The target is a BrnT family toxin, the toxic partner in a bacterial toxin-antitoxin system. The site of interest combines an exposed beta strand and its neighbours with nearby helices and loops, offering backbone hydrogen-bonding groups alongside hydrophobic side chains.

Target sequence: MKFEWDENKAQSNLEKHKISFELAKELFKEPTVLSFQDNRFEYGEIREVAIGELYGVCLYVVFTLRGNIIRIISARKASVKERKAYYEYFKRTANRNSEENEGRGN

The binder is a nanobody (VHH) that starts as: QLQLQESGPGLVKPSETLSLTCTVSGGSVVSIFYYWGWIRQPPGKGLEWIGDIYNGRIPLYNPSLENRVTISVDTSKNQFSLKLSSVTAADTAVYYCARLRLTIGLERIIDVRGQGTLVTVSS

Computed backbone of the complex, before any changes:
Amino acid sequence: MKFEWDENKAQSNLEKHKISFELAKELFKEPTVLSFQDNRFEYGEIREVAIGELYGVCLYVVFTLRGNIIRIISARKASVKERKAYYEYFKRTANRNSEENEGRGN
Amino acid sequence: QLQLQESGPGLVKPSETLSLTCTVSGGSVVSIFYYWGWIRQPPGKGLEWIGDIYNGRIPLYNPSLENRVTISVDTSKNQFSLKLSSVTAADTAVYYCARLRLTIGLERIIDVRGQGTLVTVSS
């Protein structure tokens, strides 16, 4: 995976949100990261969102995808609502996996 | 140039397991940006999302089918598969594999779709 960003944006994001883009880059290597298309976009540009847990913190990273290059636009802690939605997604998966690990039947 | 090709038996007996495989070419089935899914269209009806799998490890299924469906990935063959157990005539449909994107509202967008394969459930 290749990454790029605007260094001025990276510095302002660190000052505002206390999250470096170097840290945000690590999120994309986490096996539990989820990505979404942001269809609320109003400015003629499609953006993506990555949500995941890193070092005990749930991050919300806005990016665009240019072929194989990830352009990081912003990074912050996920809101309470966003964090709950992220964990709810895995709650269904964990329940299914527990049943398969304990039983042989459908 | 991403291409998806469904394969598997076109005829399945009632109560048996429907099994399909999607071969992915021109891209990797392991990706943090895409969901790999199965969709079906029963005769005369609309498309029904069956389920998808994210990054080879995180499946999510249509709640109406959840107890009967398994989606898995074979990274060595660059394939993902569908198993639907205990089939009935109601499971007769054209089955498509697809590369999906997911919106923040959890809406599925079909990014690339296979040609489709008819599976008939009959004695």

Residues are numbered sequentially along each chain, without an antibody numbering scheme. All structures are computed, and every outcome comes from comparing modelled interfaces rather than from measurement. Each variant makes substitutions in the best binder so far, called the reference, and replaces it only if predicted binding improves.

Problem: What does Leu102Gln, in the binder's CDR3 loop, do to the starting design?

Solution: Predicted binding is reduced, so Leu102 stays. Glutamine preserves both the contact with target Phe36 and the backbone hydrogen bond with target Gln37. Elsewhere, binder Ile104 reaches target Val49, while binder Leu60 loses target Tyr89 and Arg92. A polar amide is probably a poorer partner than leucine for the Phe36 ring.

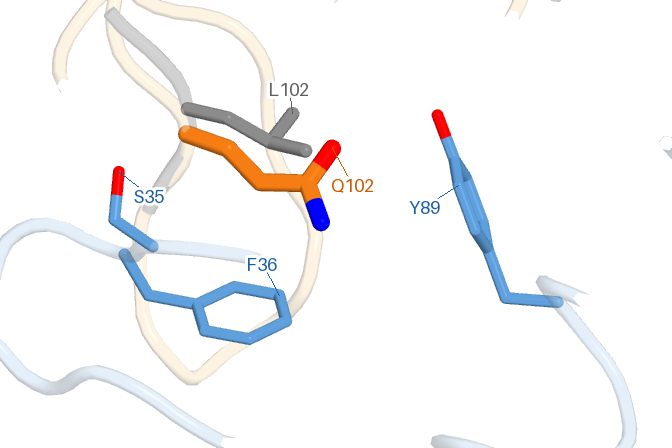
Leu102Gln near target Ser35, Phe36 and Tyr89, with the old side chain gray, the new one orange and target residues blue. In every panel, a dashed line is a polar contact in that particular model; the text counts only contacts that most of the models share.

Problem: How does Ile32Leu fare in CDR1?

Solution: Predicted binding is essentially unchanged, and Ile32 remains. Isoleucine lies against target Phe28 and Val33, with a backbone hydrogen bond to target Ser35. Leucine keeps Val33, trades Phe28 for Met1 and lacks that bond. This greasy patch seems to accept either shape.

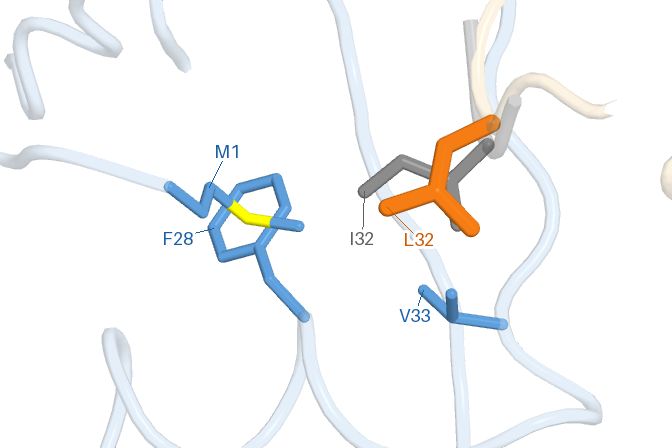
Ile32Leu beside target Met1, Phe28 and Val33.

Problem: What happens when Arg101Lys exchanges one positive side chain for another in CDR3?

Solution: The variant is expected to be a stronger binder and becomes the reference. Both residues form a salt bridge with target Glu48, so the contacts do not explain the gain. The smaller lysine may simply be easier to accommodate.

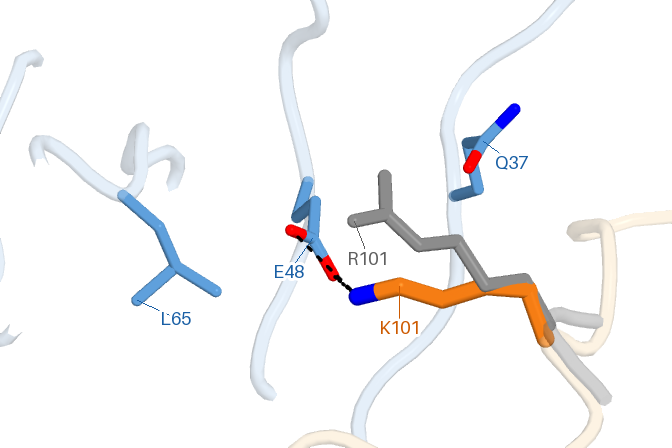
Arg101Lys with target Gln37, Glu48 and Leu65.

Problem: With Lys101 in place, what is the effect of Leu60Asn in CDR2?

Solution: It is predicted to bind about equally well, so Leu60 is retained. Leucine rests against target Tyr89 and Arg92, whereas asparagine hydrogen bonds to Tyr89. The polar interaction plausibly makes up for the lost packing.

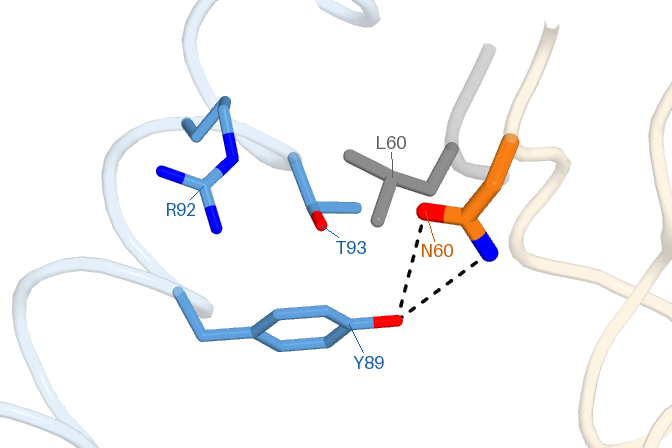
Leu60Asn alongside target Tyr89, Arg92 and Thr93.

Problem: How does the binder respond to Asp52Phe, also in CDR2?

Solution: It is predicted to bind worse, and Asp52 stays. Aspartate only grazes target Tyr89, while phenylalanine meets target Ala94 with the nanobody docked differently. The bulky ring may not fit the original arrangement, so its new contact could come at the expense of the wider interface.

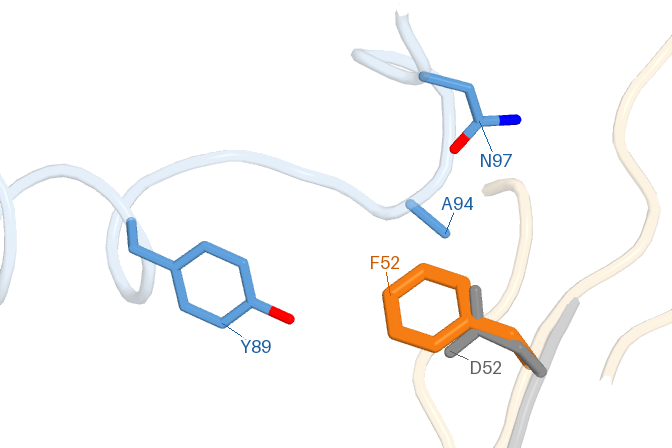
Asp52Phe near target Tyr89, Ala94 and Asn97, with the old binder overlaid on the new pose.

Problem: What comes of changing CDR1 and CDR2 together with Tyr35His + Ile58Tyr + Pro59Thr?

Solution: Predicted binding is improved, and all three substitutions carry forward. Binder His35 hydrogen bonds to target Tyr89, replacing tyrosine's bond to the target Ser35 backbone. Tyr58 keeps isoleucine's contacts with target Phe90 and Thr93 but not Tyr89, and Thr59 sits more loosely against Thr93 than proline does. Binder Phe33 gains target Phe28, and binder Asn55 takes over from Arg57 in bonding to the target Pro31 backbone. No single substitution can be credited.

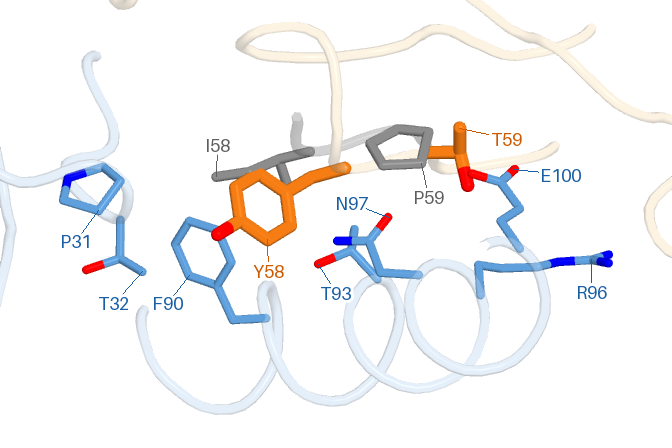
Ile58Tyr + Pro59Thr among target residues including Pro31, Phe90, Thr93 and Arg96.

Problem: What if Thr59Pro alone returns proline to CDR2?

Solution: Predicted binding holds steady, and the reference keeps Thr59. Threonine skims target Thr93 and Arg96, while proline settles against target Ala94 with a backbone hydrogen bond. Binder Tyr61 and Glu66 lose their contacts with Arg96. This suggests that the previous gain does not depend on threonine.

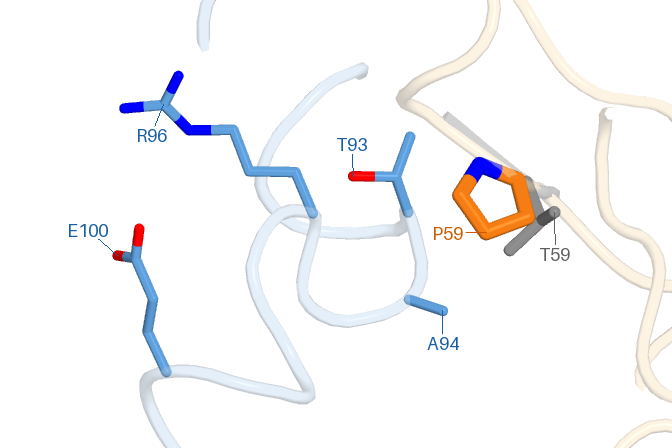
Thr59Pro with target Thr93, Ala94, Arg96 and Glu100.

Problem: How does Phe33Asn + His35Val + Thr103Tyr, spanning CDR1 and CDR3, compare with the reference?

Solution: This variant is expected to be a much weaker binder and is dropped. Binder Phe33 nestles among target Phe28, Phe63, Leu65 and Ile70, while asparagine offers only a hydrogen bond to target Glu48. Val35 loses histidine's bond to target Tyr89, although Tyr103 makes closer contact than threonine, against target Gln37, Asn39 and Ile46. Removing the ring from a hydrophobic cluster is a likely cause, but it is not tested alone.

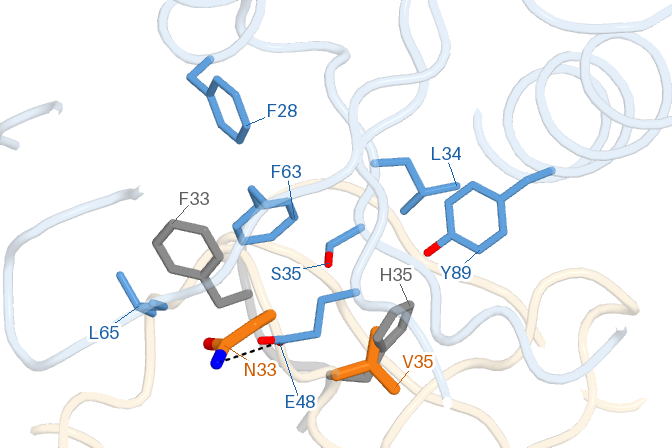
Phe33Asn + His35Val with target residues including Phe28, Glu48, Phe63, Leu65 and Tyr89.

Problem: Where does Lys101Arg + Leu106Gly in CDR3 leave the design?

Solution: Predicted binding is about the same, so neither is adopted. Arg101 keeps the salt bridge to target Glu48 and exchanges lysine's contact with target Gln37 for a hydrogen bond to target Ser35. Gly106 gives up leucine's contact with target Phe36. Lysine's earlier advantage may depend on its surroundings, or the two substitutions may offset each other.

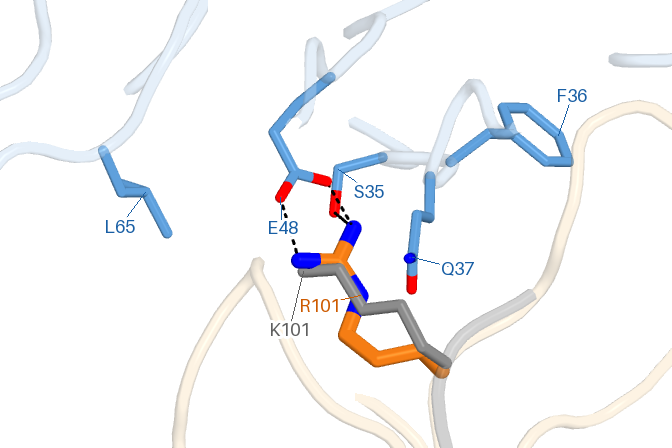
Lys101Arg near target Ser35, Phe36, Gln37, Glu48 and Leu65.

Problem: What follows from Trp36Leu + Thr59Ile, in CDR1 and CDR2 respectively?

Solution: The pair is predicted to bind better and joins the reference. Binder position 36 has no lasting target contact with either residue, and Ile59, like threonine, only brushes target Thr93 and Arg96. The effect may be indirect: binder His35 now leans on target Tyr89, and binder Tyr54 and Tyr58 gain hydrogen bonds to the target backbone at Ser35 and Pro31. Some contacts with target Arg96 and Asp38 disappear, and each substitution's share is unknown.

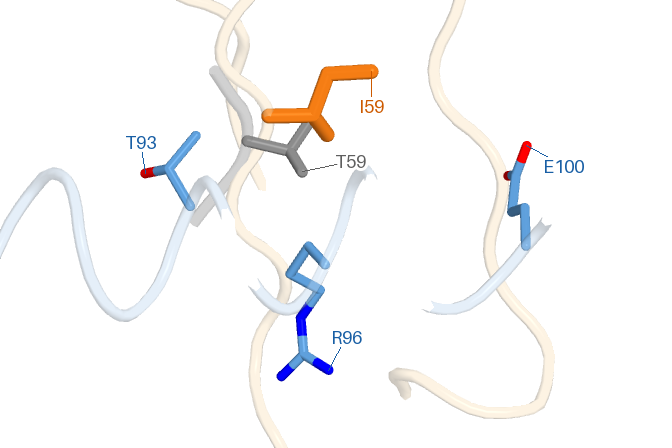
Thr59Ile beside target Thr93, Arg96 and Glu100.

Problem: What does the more polar side chain of Ile59Gln do in CDR2?

Solution: Predicted binding is unchanged, leaving Ile59 in place. Glutamine stays at the fringe, lightly touching target Thr93 and Arg96 as isoleucine does, plus Asn97. Such glancing contact may be why polarity matters little here.

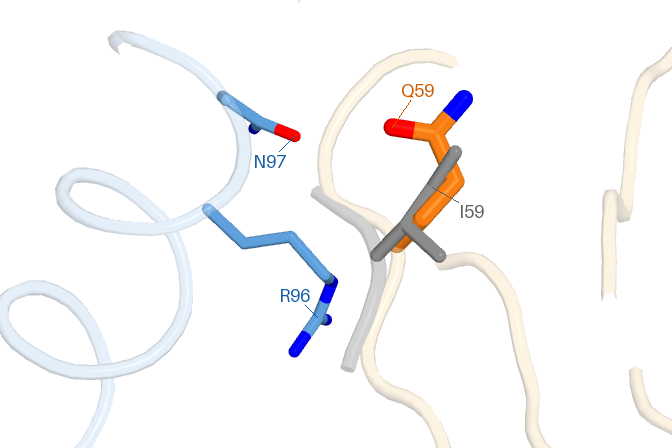
Ile59Gln next to target Arg96 and Asn97.

Problem: How does Ile32Phe + Ile59Asn + Ile104Tyr, one substitution in each CDR, turn out?

Solution: Predicted binding is sharply reduced, and the reference stands. Phe32 keeps isoleucine's contacts with target Met1, Phe28 and Val33 and adds packing against Ser35, while Asn59 remains peripheral. Tyr104 retains target Phe36 and adds Arg40, with backbone hydrogen bonds to target Gln37 and Asn39. However, binder Phe33 loses target Phe28, binder His35 no longer rests on target Tyr89, and binder Tyr54 loses its bond to target Ser35. The larger rings may make their contacts by displacing useful neighbours.

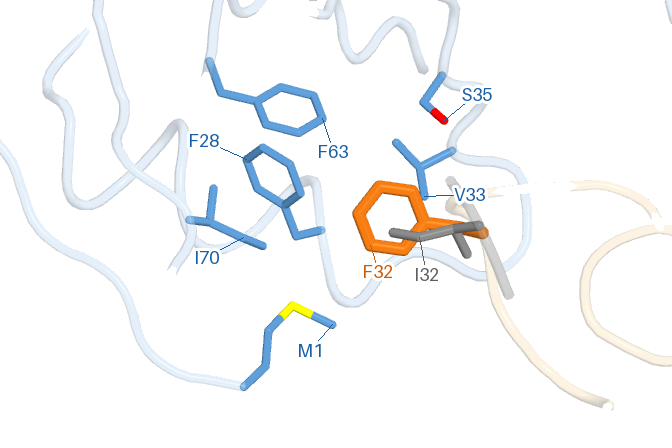
Ile32Phe among target Met1, Phe28, Val33, Ser35, Phe63 and Ile70.

Problem: What happens when Gly105Leu + Leu106Gly moves a leucine one place along CDR3?

Solution: The variant is expected to bind much like the reference and is not kept. Leu105 just reaches target Asn39, where glycine has no regular partner, and Gly106 loses target Phe36. Binder Ile104 gains a backbone hydrogen bond with target Gln37, while binder Tyr58 loses its bond to target Pro31. These exchanges appear to balance.

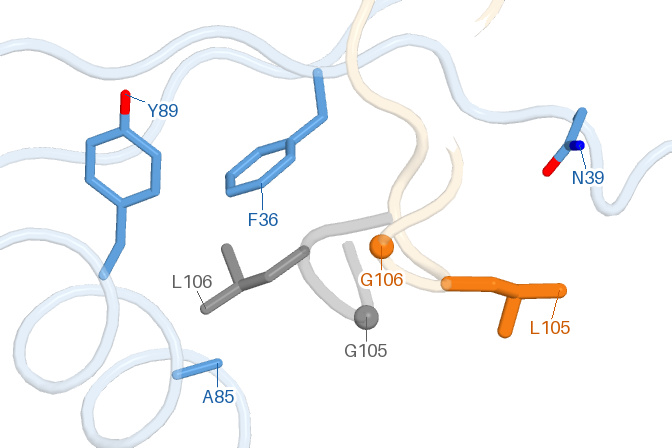
Gly105Leu + Leu106Gly with target Phe36, Asn39, Ala85 and Tyr89.

Problem: What is the result of lengthening a polar CDR3 side chain with Thr103Gln?

Solution: There is no clear change in predicted binding, so Thr103 stays. Threonine makes only faint contact with target Phe36, Gln37 and Asn39, whereas glutamine hydrogen bonds to Gln37, as does the backbone of binder Ile104. Meanwhile the salt bridge from binder Lys101 to target Glu48 is lost, perhaps cancelling the benefit.

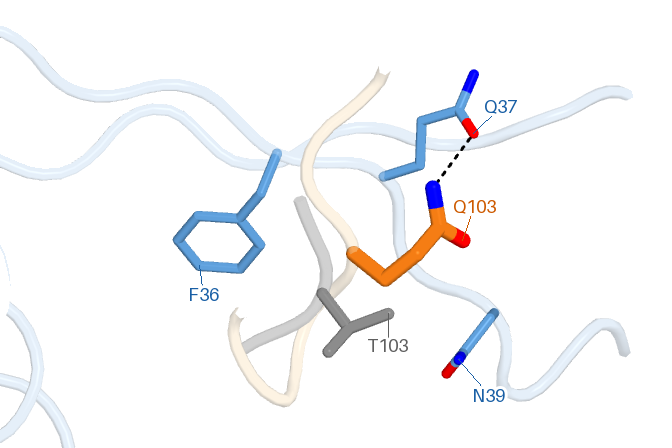
Thr103Gln beside target Phe36, Gln37 and Asn39.

Problem: How does His35Tyr in CDR1 fare in the current reference?

Solution: Predicted binding is improved, and Tyr35 is carried forward. Both rings lie against target Tyr89, but tyrosine hydrogen bonds to the target Ser35 backbone instead of to Tyr89. Its longer reach probably lets it link the strand and the helix. Binder Tyr58 also gains contact with Tyr89. This hints that the earlier Tyr35His + Ile58Tyr + Pro59Thr gain owes more to Tyr58, though that substitution is never isolated.

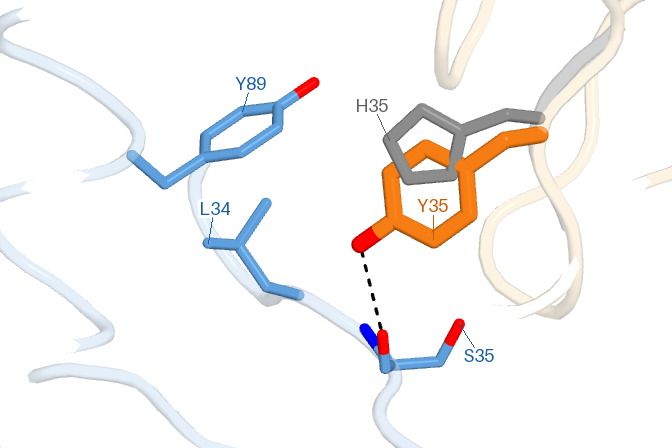
His35Tyr with target Leu34, Ser35 and Tyr89.

Problem: What does Leu60Asn do now that its CDR2 neighbours have changed?

Solution: Predicted binding again stays level, and Leu60 remains. Leucine covers target Tyr89, Arg92 and Thr93, while asparagine hydrogen bonds to Tyr89 and Thr93 and still rests against the latter. This surface seems to accept either kind of interaction.

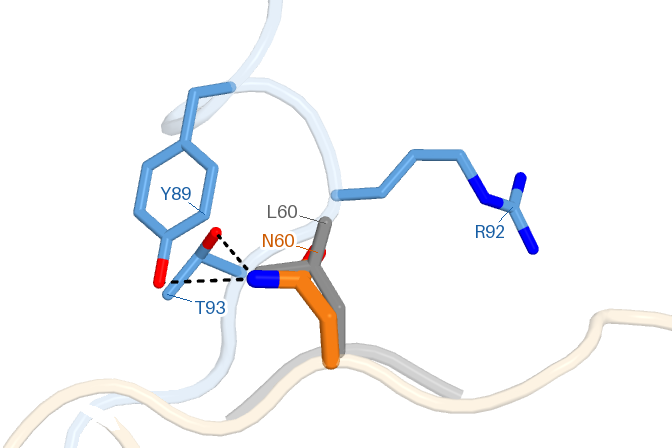
Leu60Asn facing target Tyr89, Arg92 and Thr93.

Problem: What is the effect of Tyr61Trp + Leu102Asp, in CDR2 and CDR3?

Solution: The variant is predicted to bind far worse and is set aside. Trp61 touches target Asn97, where tyrosine has no consistent contact. Asp102 keeps target Phe36 and the backbone bond with Gln37 but loses Tyr89. The nanobody shifts, and its Tyr35, Tyr54 and Tyr58 each lose a hydrogen bond to the target backbone. Placing a charge against aromatic rings is probably costly, consistent with Leu102Gln, although Trp61 may contribute.

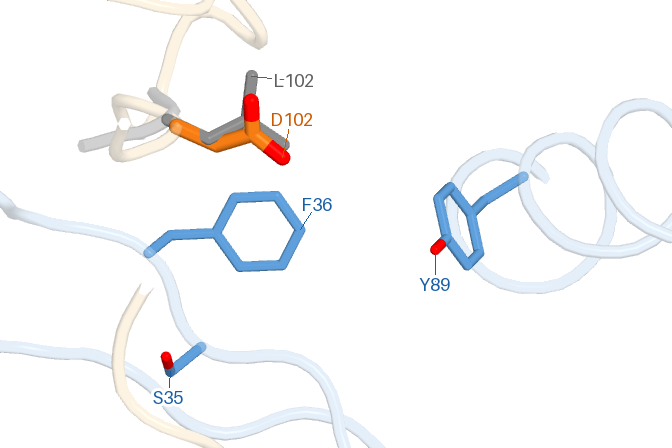
Leu102Asp near target Ser35, Phe36 and Tyr89.

The best design overall is the reference established by His35Tyr. It differs from the start by Trp36Leu + Ile58Tyr + Pro59Ile + Arg101Lys and is expected to be a much stronger binder, with a confidently modelled interface.

Its sequence is: QLQLQESGPGLVKPSETLSLTCTVSGGSVVSIFYYLGWIRQPPGKGLEWIGDIYNGRYILYNPSLENRVTISVDTSKNQFSLKLSSVTAADTAVYYCARLKLTIGLERIIDVRGQGTLVTVSS

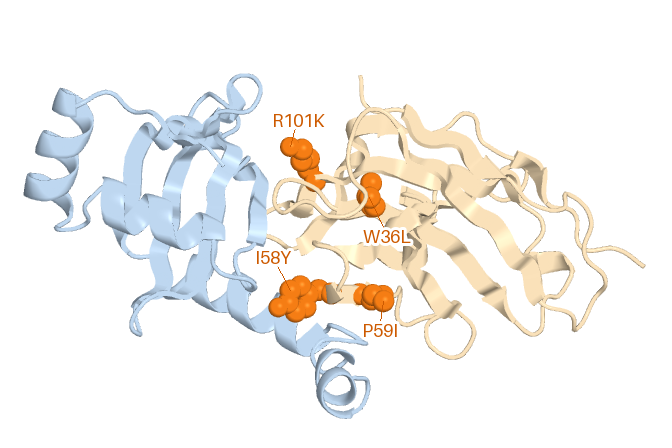
The whole final complex, with the target pale blue, the binder pale orange and side chains that differ from the start as orange spheres.

Against this target, the predictions favor hydrophobic side chains arranged around hydrogen bonds to the exposed strand. In CDR1, Phe33 occupies the target's cluster of Phe28, Phe63, Leu65 and Ile70, with isoleucine or leucine beside it at position 32. In CDR3, Leu102 meets target Phe36 and Tyr89 while its backbone pairs with target Gln37. Binder tyrosines at 35, 54 and 58 combine ring packing with hydrogen bonds to the target backbone. Position 101 sets a positive charge opposite target Glu48, with lysine preferred to arginine when compared alone.

The edges allow more freedom. Binder position 59 tolerates several side chains, 60 takes leucine or asparagine, and 103 takes threonine or glutamine. The predictions argue against polar or charged residues at 102 and a bulky ring at 52. With less certainty, because the substitutions come in groups, they also disfavor losing Phe33 or enlarging both 32 and 104 to aromatics. Extra contacts seem to be worth little when they unsettle the central ones.